Side-chain replacements in a minibinder against a Kordia prophage protein

The site on this prophage protein from Kordia poses a problem of mixed chemistry. Its helices present aliphatic and aromatic side chains alongside lysines, while the adjoining strands and loops place histidine, aspartate and lysine close together. A binder has to cover the nonpolar surface while leaving these polar groups with either water or a suitable partner.

The target sequence is: MENKSIKTTFSLGKLYCSVFGHRYRVTKKVTSHINEYQCMLCNCEVTTDDKGKLTQLTPQLKDINETLTSFHKKKNHAF

The starting design, a minibinder of 70 residues, is: KEERELRKMGRSLRRVARYYKSKLLEAEKEGKGKDARTTRKIIKDIRDIGRMLASVDPNFDLDAFLKILN

Predicted structure:
Amino acid sequence: MENKSIKTTFSLGKLYCSVFGHRYRVTKKVTSHINEYQCMLCNCEVTTDDKGKLTQLTPQLKDINETLTSFHKKKNHAF
Amino acid sequence: KEERELRKMGRSLRRVARYYKSKLLEAEKEGKGKDARTTRKIIKDIRDIGRMLASVDPNFDLDAFLKILN
Repeated sequence: MENKSIKTTFSLGKLYCSVFGHRYRVTKKVTSHINEYQCMLCNCEVTTDDKGKLTQLTPQLKDINETLTSFHKKKNHAF
Repeated sequence: KEERELRKMGRSLRRVARYYKSKLLEAEKEGKGKDARTTRKIIKDIRDIGRMLASVDPNFDLDAFLKILN
């Protein structure tokens, strides 16, 4: 069945957070409306979604946020 | 090279615009106008970014970009 079941199924930090909740820290300010966060316990990453709530920081959203961050930096510096 | 970077920035910005436009259309289709309010604010910021890119890159088609968001 699975050759690497430990890698695919279990994290002690994630188990702890499912019981006690996450402790998020801002890791990137993307725009005035969008930030990225990481849980200090399980290291899960989340970001502000299109509705202003937190959602999983998927590879698609990470690419989007990096794009917006690069323009935010240029607005403050190079233009 | 700077021309290559500007093309990458333009391509990435159009990708971002399509993402948030699709989210706005989803919220409007579901009749959830309140859910769309934050998306519209984000889209306003994206329009401003597109205008900024157009001011520094003569090859960026601002009209086509704004059509994505309209």

All structures and outcomes described here are computed predictions, and none is a laboratory measurement. The binder meets the target with two helices. Helix 1 lies mainly along the target's helical surface from Gln60 to Lys74, and helix 2 runs from the loop at target Asp50 and Lys51 toward target Phe71 and Phe79. Each design makes one replacement in the binder and is compared with the running best, initially the starting design.

Tyr19Phe, in helix 1, is expected to bind about as well as the starting design. Both rings rest against target Gln60, Leu61 and Ile64, which suggests that the ring supplies the contact and the hydroxyl adds little. Tyr19 is retained.

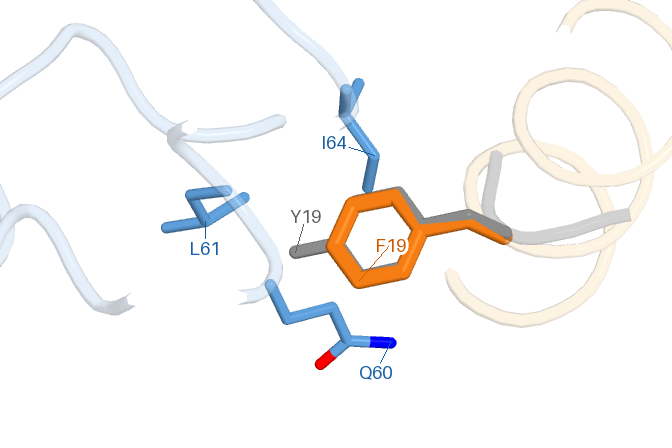
Tyr19Phe, with the old side chain in gray, the new one in orange, and target Gln60, Leu61 and Ile64 in blue. Dashes in these pictures mark polar contacts in a single prediction; the discussion ignores those that don't recur across predictions.

Ile49Tyr, in helix 2, gives a far better predicted binder. Isoleucine touches only target Phe71, whereas tyrosine also reaches Leu68, His72 and Lys75. Nearby, binder Asp48 gains a salt bridge to target Lys75, and binder Met52 gains contact with target Lys74. The longer, aromatic side chain probably fills space that isoleucine leaves open, and a ring with a polar tip suits such a mixture of nonpolar and polar neighbors. This design becomes the running best.

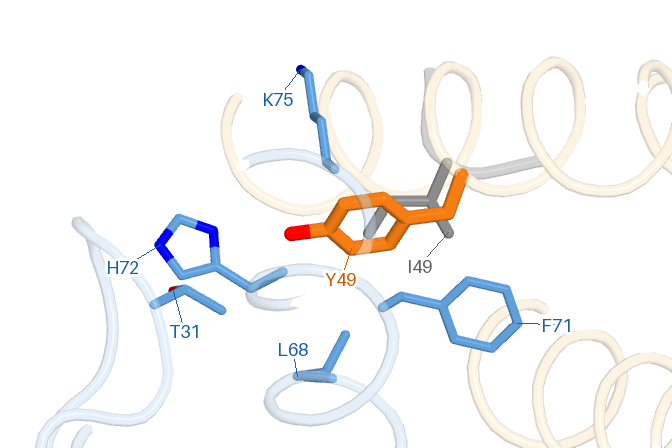
Ile49Tyr with target Thr31, Leu68, Phe71, His72 and Lys75.

With Thr38Asp, in helix 2, the design is expected to be a weaker binder. In the running best, threonine lies against target Asp50, Lys51 and Gly52. Aspartate keeps only Lys51, and binder Lys41 loses its contact with target His33. A carboxylate is plausibly unwelcome so near target Asp50, even with a lysine next door. The replacement is not kept.

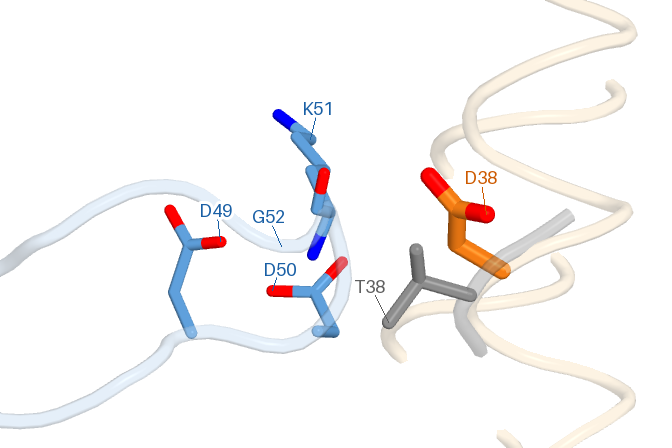
Thr38Asp beside target Asp49, Asp50, Lys51 and Gly52.

Thr38Ser leaves predicted binding essentially unchanged. Serine gives up the contact with target Gly52 but still meets Lys51 and forms a hydrogen bond to the backbone of Asp50. Binder Thr39 also gains packing and a hydrogen bond with target Asp50. These additions may offset the loss of the threonine methyl group, and the running best stays as it is.

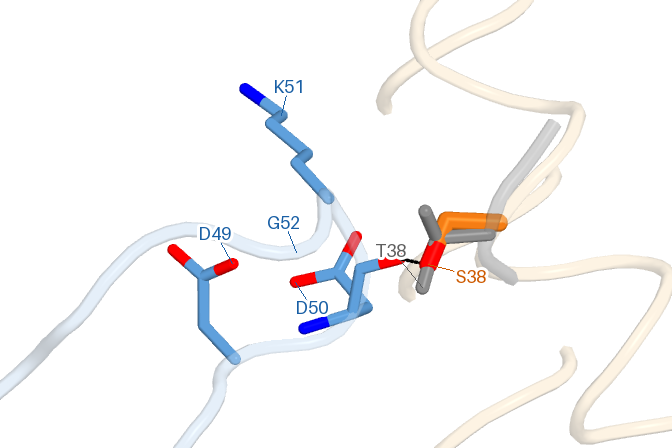
Thr38Ser beside target Asp49, Asp50, Lys51 and Gly52.

Val16Tyr, in helix 1, makes a far poorer predicted binder. Valine sits against target Ile64, Thr67 and Leu68. The tyrosine design cannot be placed on the target with confidence, so its contacts cannot be described. A reasonable inference is that this closely packed spot has no room for a large ring. Val16 stays.

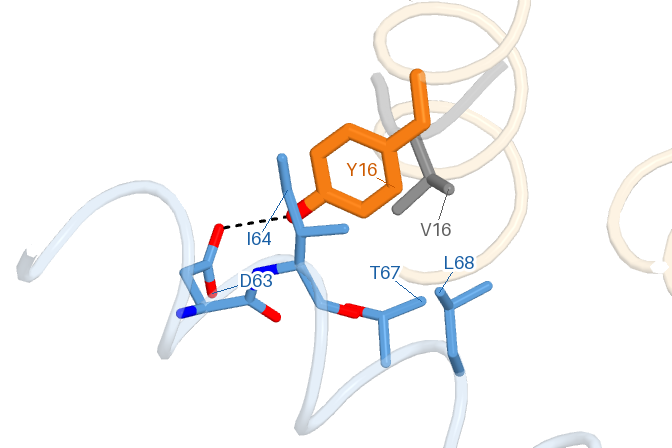
Val16Tyr with target Asp63, Ile64, Thr67 and Leu68.

The design carrying Ile42Asn, in helix 2, is expected to be a weaker binder. Isoleucine makes a nonpolar contact with Ile34 on a target strand, while asparagine only grazes Ile34 and Asp50. Binder Thr39 gains a hydrogen bond to target Asp50, but binder Thr38 loses contact with that residue. The polar amide appears to be a poor substitute for hydrocarbon packing, and Ile42 is kept.

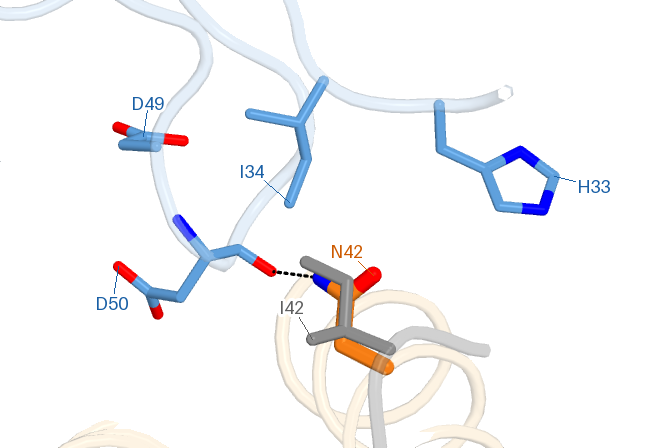
Ile42Asn near target His33, Ile34, Asp49 and Asp50.

Ile42Phe yields a predicted binder on a par with the running best. The ring preserves the contact with target Ile34 and adds Asp50, to which binder Thr39 gains a hydrogen bond. In exchange, binder Thr38 parts from target Asp50 and binder Lys41 from target His33. Gains and losses seem to cancel, and the replacement is not carried forward.

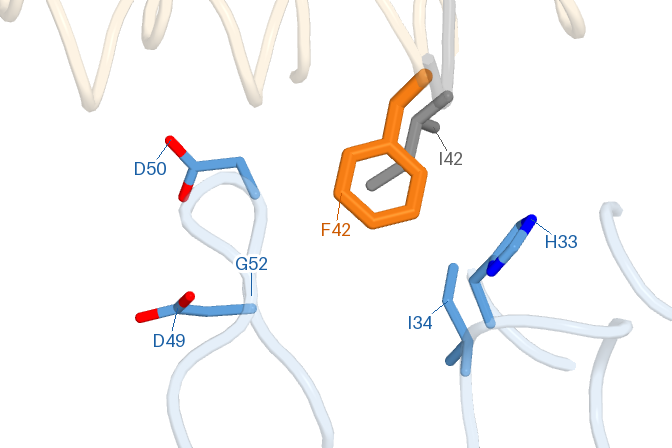
Ile42Phe near target His33, Ile34, Asp49, Asp50 and Gly52.

Lys41His, in helix 2, makes little difference to expected binding. Lysine and histidine each lean on target His33, and the imidazole finds no additional partner. Either side chain appears adequate for this contact, so Lys41 remains.

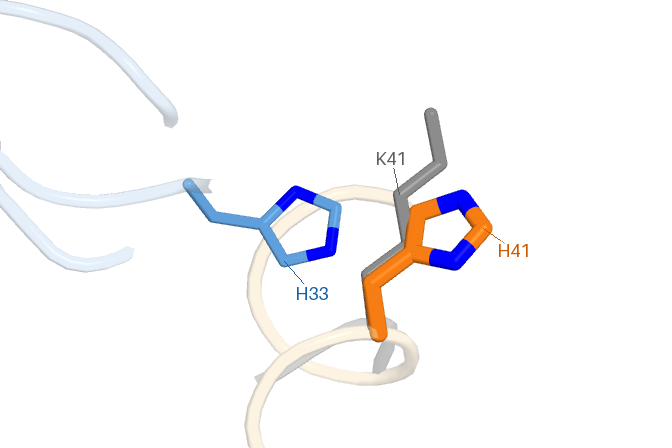
Lys41His opposite target His33.

With Thr38Phe, the design is expected to be a stronger binder. Phenylalanine keeps the contacts that threonine makes with target Asp50, Lys51 and Gly52, and extends to His33 and Thr48. Although this patch is polar, its backbone and side-chain carbons offer surface for a flat ring, and the broader coverage probably accounts for the gain. The running best now carries Thr38Phe + Ile49Tyr.

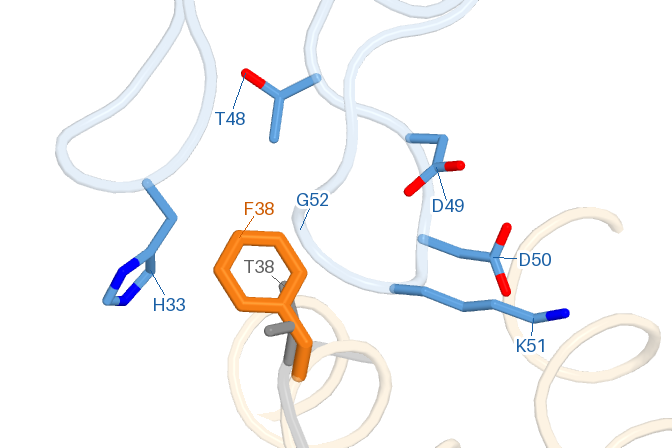
Thr38Phe with target His33, Thr48, Asp49, Asp50, Lys51 and Gly52.

Lys23Asp, in helix 1, produces a much poorer predicted binder. Both side chains touch target Asp50, but the replacement puts a negative charge close to that carboxylate where there was a positive one. Repulsion is the likely cause, even though the lysine is not modelled as forming a salt bridge. Lys23 is retained.

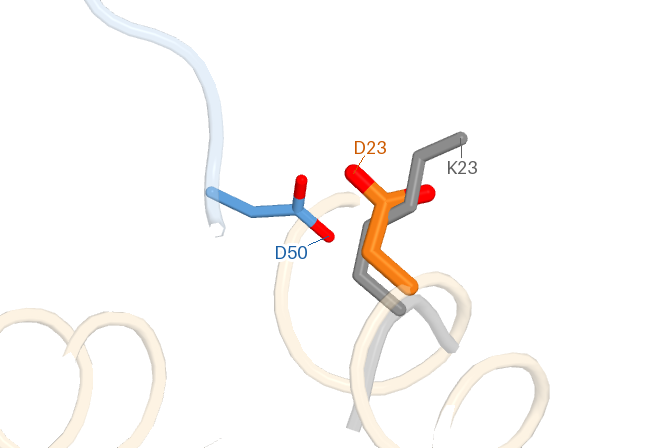
Lys23Asp opposite target Asp50.

Phe38His is expected to bind about as strongly as the running best. Like phenylalanine, histidine covers target His33, Asp50, Lys51 and Gly52. It loses Thr48 but forms hydrogen bonds to the target backbone at His33, Asp50 and Gly52. A flat ring thus seems to be the useful feature here, with polar bonds able to stand in for some packing. Phe38 stays in place.

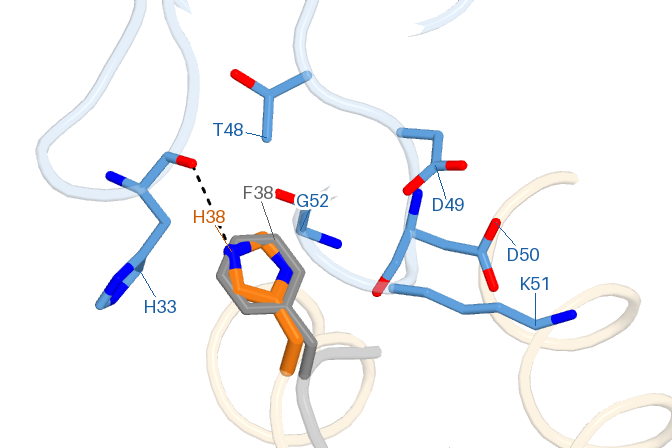
Phe38His with target His33, Thr48, Asp49, Asp50, Lys51 and Gly52.

Lys1Ser, in the loop at the binder's amino terminus, gives a better predicted binder. Neither residue makes a persistent contact with the target, so the contacts do not explain the result. The replacement is carried forward, making the running best Lys1Ser + Thr38Phe + Ile49Tyr.

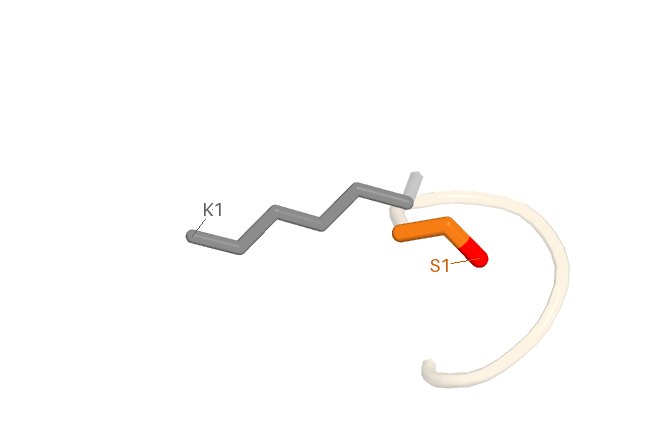
Lys1Ser, with no target residue near enough to be drawn.

Arg15Lys, in helix 1, leaves expected binding about the same. Arginine pairs with target Asp63 in the starting design but has no stable partner on the target in the running best. Lysine forms a salt bridge to Asp63 without evident benefit, perhaps because the attraction is offset by the cost of taking both charges partly out of water. Arg15 is kept.

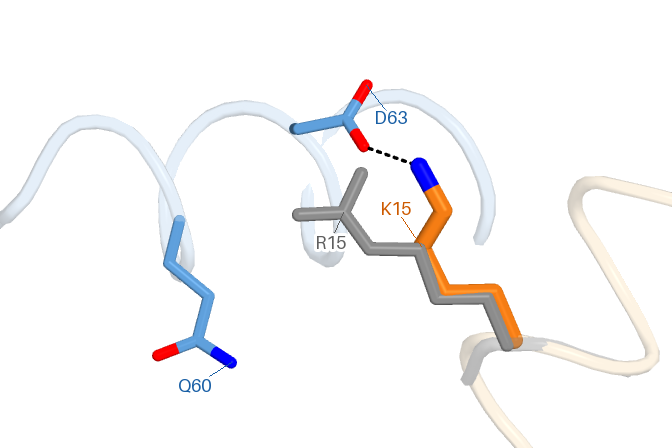
Arg15Lys with target Gln60 and Asp63.

The Met52Ser design, altered in helix 2, is neither a better nor a poorer predicted binder. Methionine lies along target Lys74 and Lys75, whereas serine touches Phe79. Binder Met9 and Val56 also pick up target Phe79, while binder Tyr19 loses target Gln60. The interface appears to rearrange around the smaller residue at little net cost. Met52 remains.

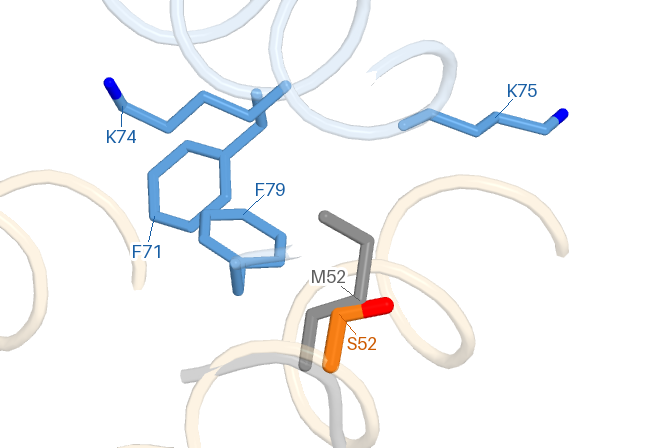
Met52Ser with target Phe71, Lys74, Lys75 and Phe79.

Ile42Met is expected to be a weaker binder than the running best. Methionine keeps target Ile34 and reaches Leu68, and binder Phe38 gains contact with target Ile34. However, binder Tyr49 loses target Leu68, binder Tyr20 loses target Ile64, and binder Thr39 loses a hydrogen bond to target Asp50. The longer chain seems to win its new contact at the expense of more useful ones, and it is not adopted.

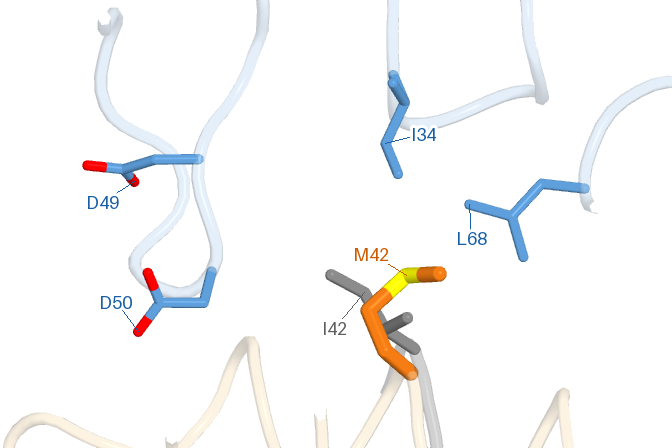
Ile42Met near target Ile34, Asp49, Asp50 and Leu68.

Asp45Ser, in helix 2, has no appreciable effect on predicted binding. Aspartate only brushes target His33 and Lys75, and serine makes no lasting contact. Binder Thr39 loses a hydrogen bond to target Asp50, which suggests that neither this bond nor the aspartate contributes much. The running best is unchanged.

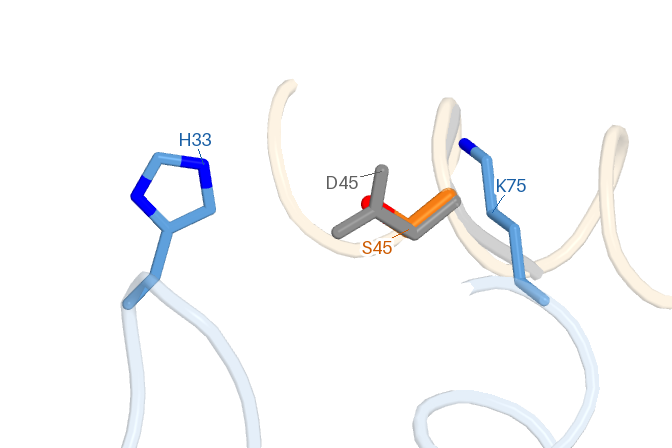
Asp45Ser with target His33 and Lys75.

Ile42Phe, now made in the design containing Ser1 and Phe38, gives a poorer predicted binder. As before, the ring keeps target Ile34 and adds Asp50. This time binder Phe38 loses target His33 and Thr48, and binder Tyr20 loses target Ile64. Binder positions 38 and 42 are about one helical turn apart, so two rings may compete for the same space, which would explain why the replacement is tolerated beside Thr38. Ile42 is retained.

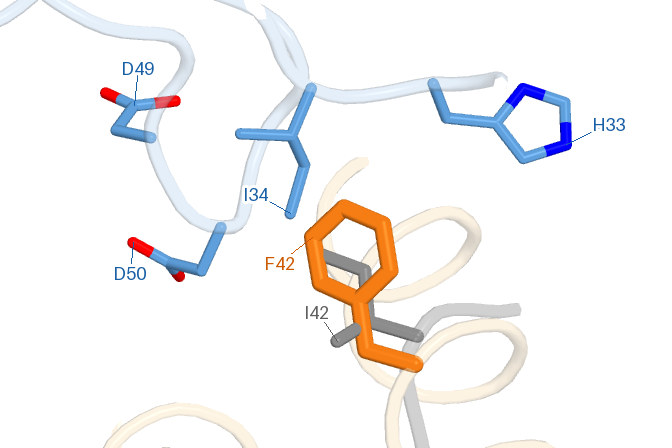
Ile42Phe near target His33, Ile34, Asp49 and Asp50.

The best design overall is Lys1Ser + Thr38Phe + Ile49Tyr. It is a far better predicted binder than the starting design, and its interface is modelled with confidence.

Its sequence is: SEERELRKMGRSLRRVARYYKSKLLEAEKEGKGKDARFTRKIIKDIRDYGRMLASVDPNFDLDAFLKILN

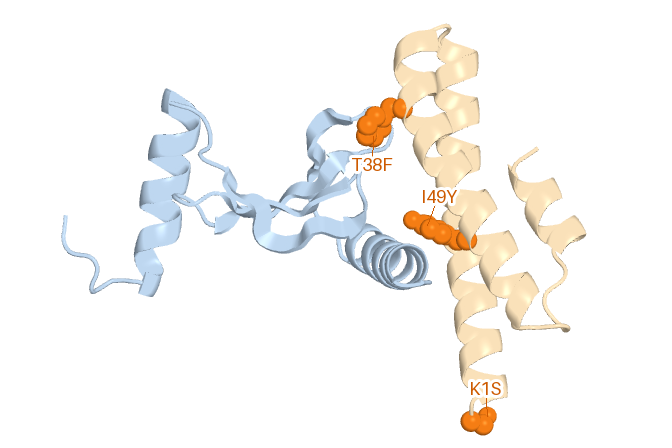
The whole final complex, with the target in pale blue, the binder in pale orange, and the side chains from Lys1Ser + Thr38Phe + Ile49Tyr as orange spheres.

The predictions favor a binder that places aromatic rings on two separate patches of this target. Tyrosine at binder position 49 gives the largest gain, spanning target Leu68, Phe71, His72 and Lys75. Phenylalanine or histidine at binder position 38 covers target His33 and the stretch from Asp50 to Gly52. Branched aliphatic residues are favored between these patches, with binder Val16 against target Ile64, Thr67 and Leu68, and binder Ile42 against target Ile34. Either tyrosine or phenylalanine serves at binder position 19, and lysine is much preferred to aspartate at position 23. Binder Met9, Leu13 and Leu53 surround target Phe71, and binder Thr39 bonds to the backbone of target Asp50, although these positions are not varied. Serine is favored over lysine at binder position 1 for no evident structural reason, and the replacements tried at positions 15, 41, 45 and 52 matter little.

The predictions disfavor aspartate at binder positions 23 and 38, both near target Asp50, and a bulky ring at position 16. At binder position 42 they disfavor asparagine, methionine and, once Phe38 is present, phenylalanine. Added bulk is expected to help where it reaches more of the target without displacing the contacts of its neighbors.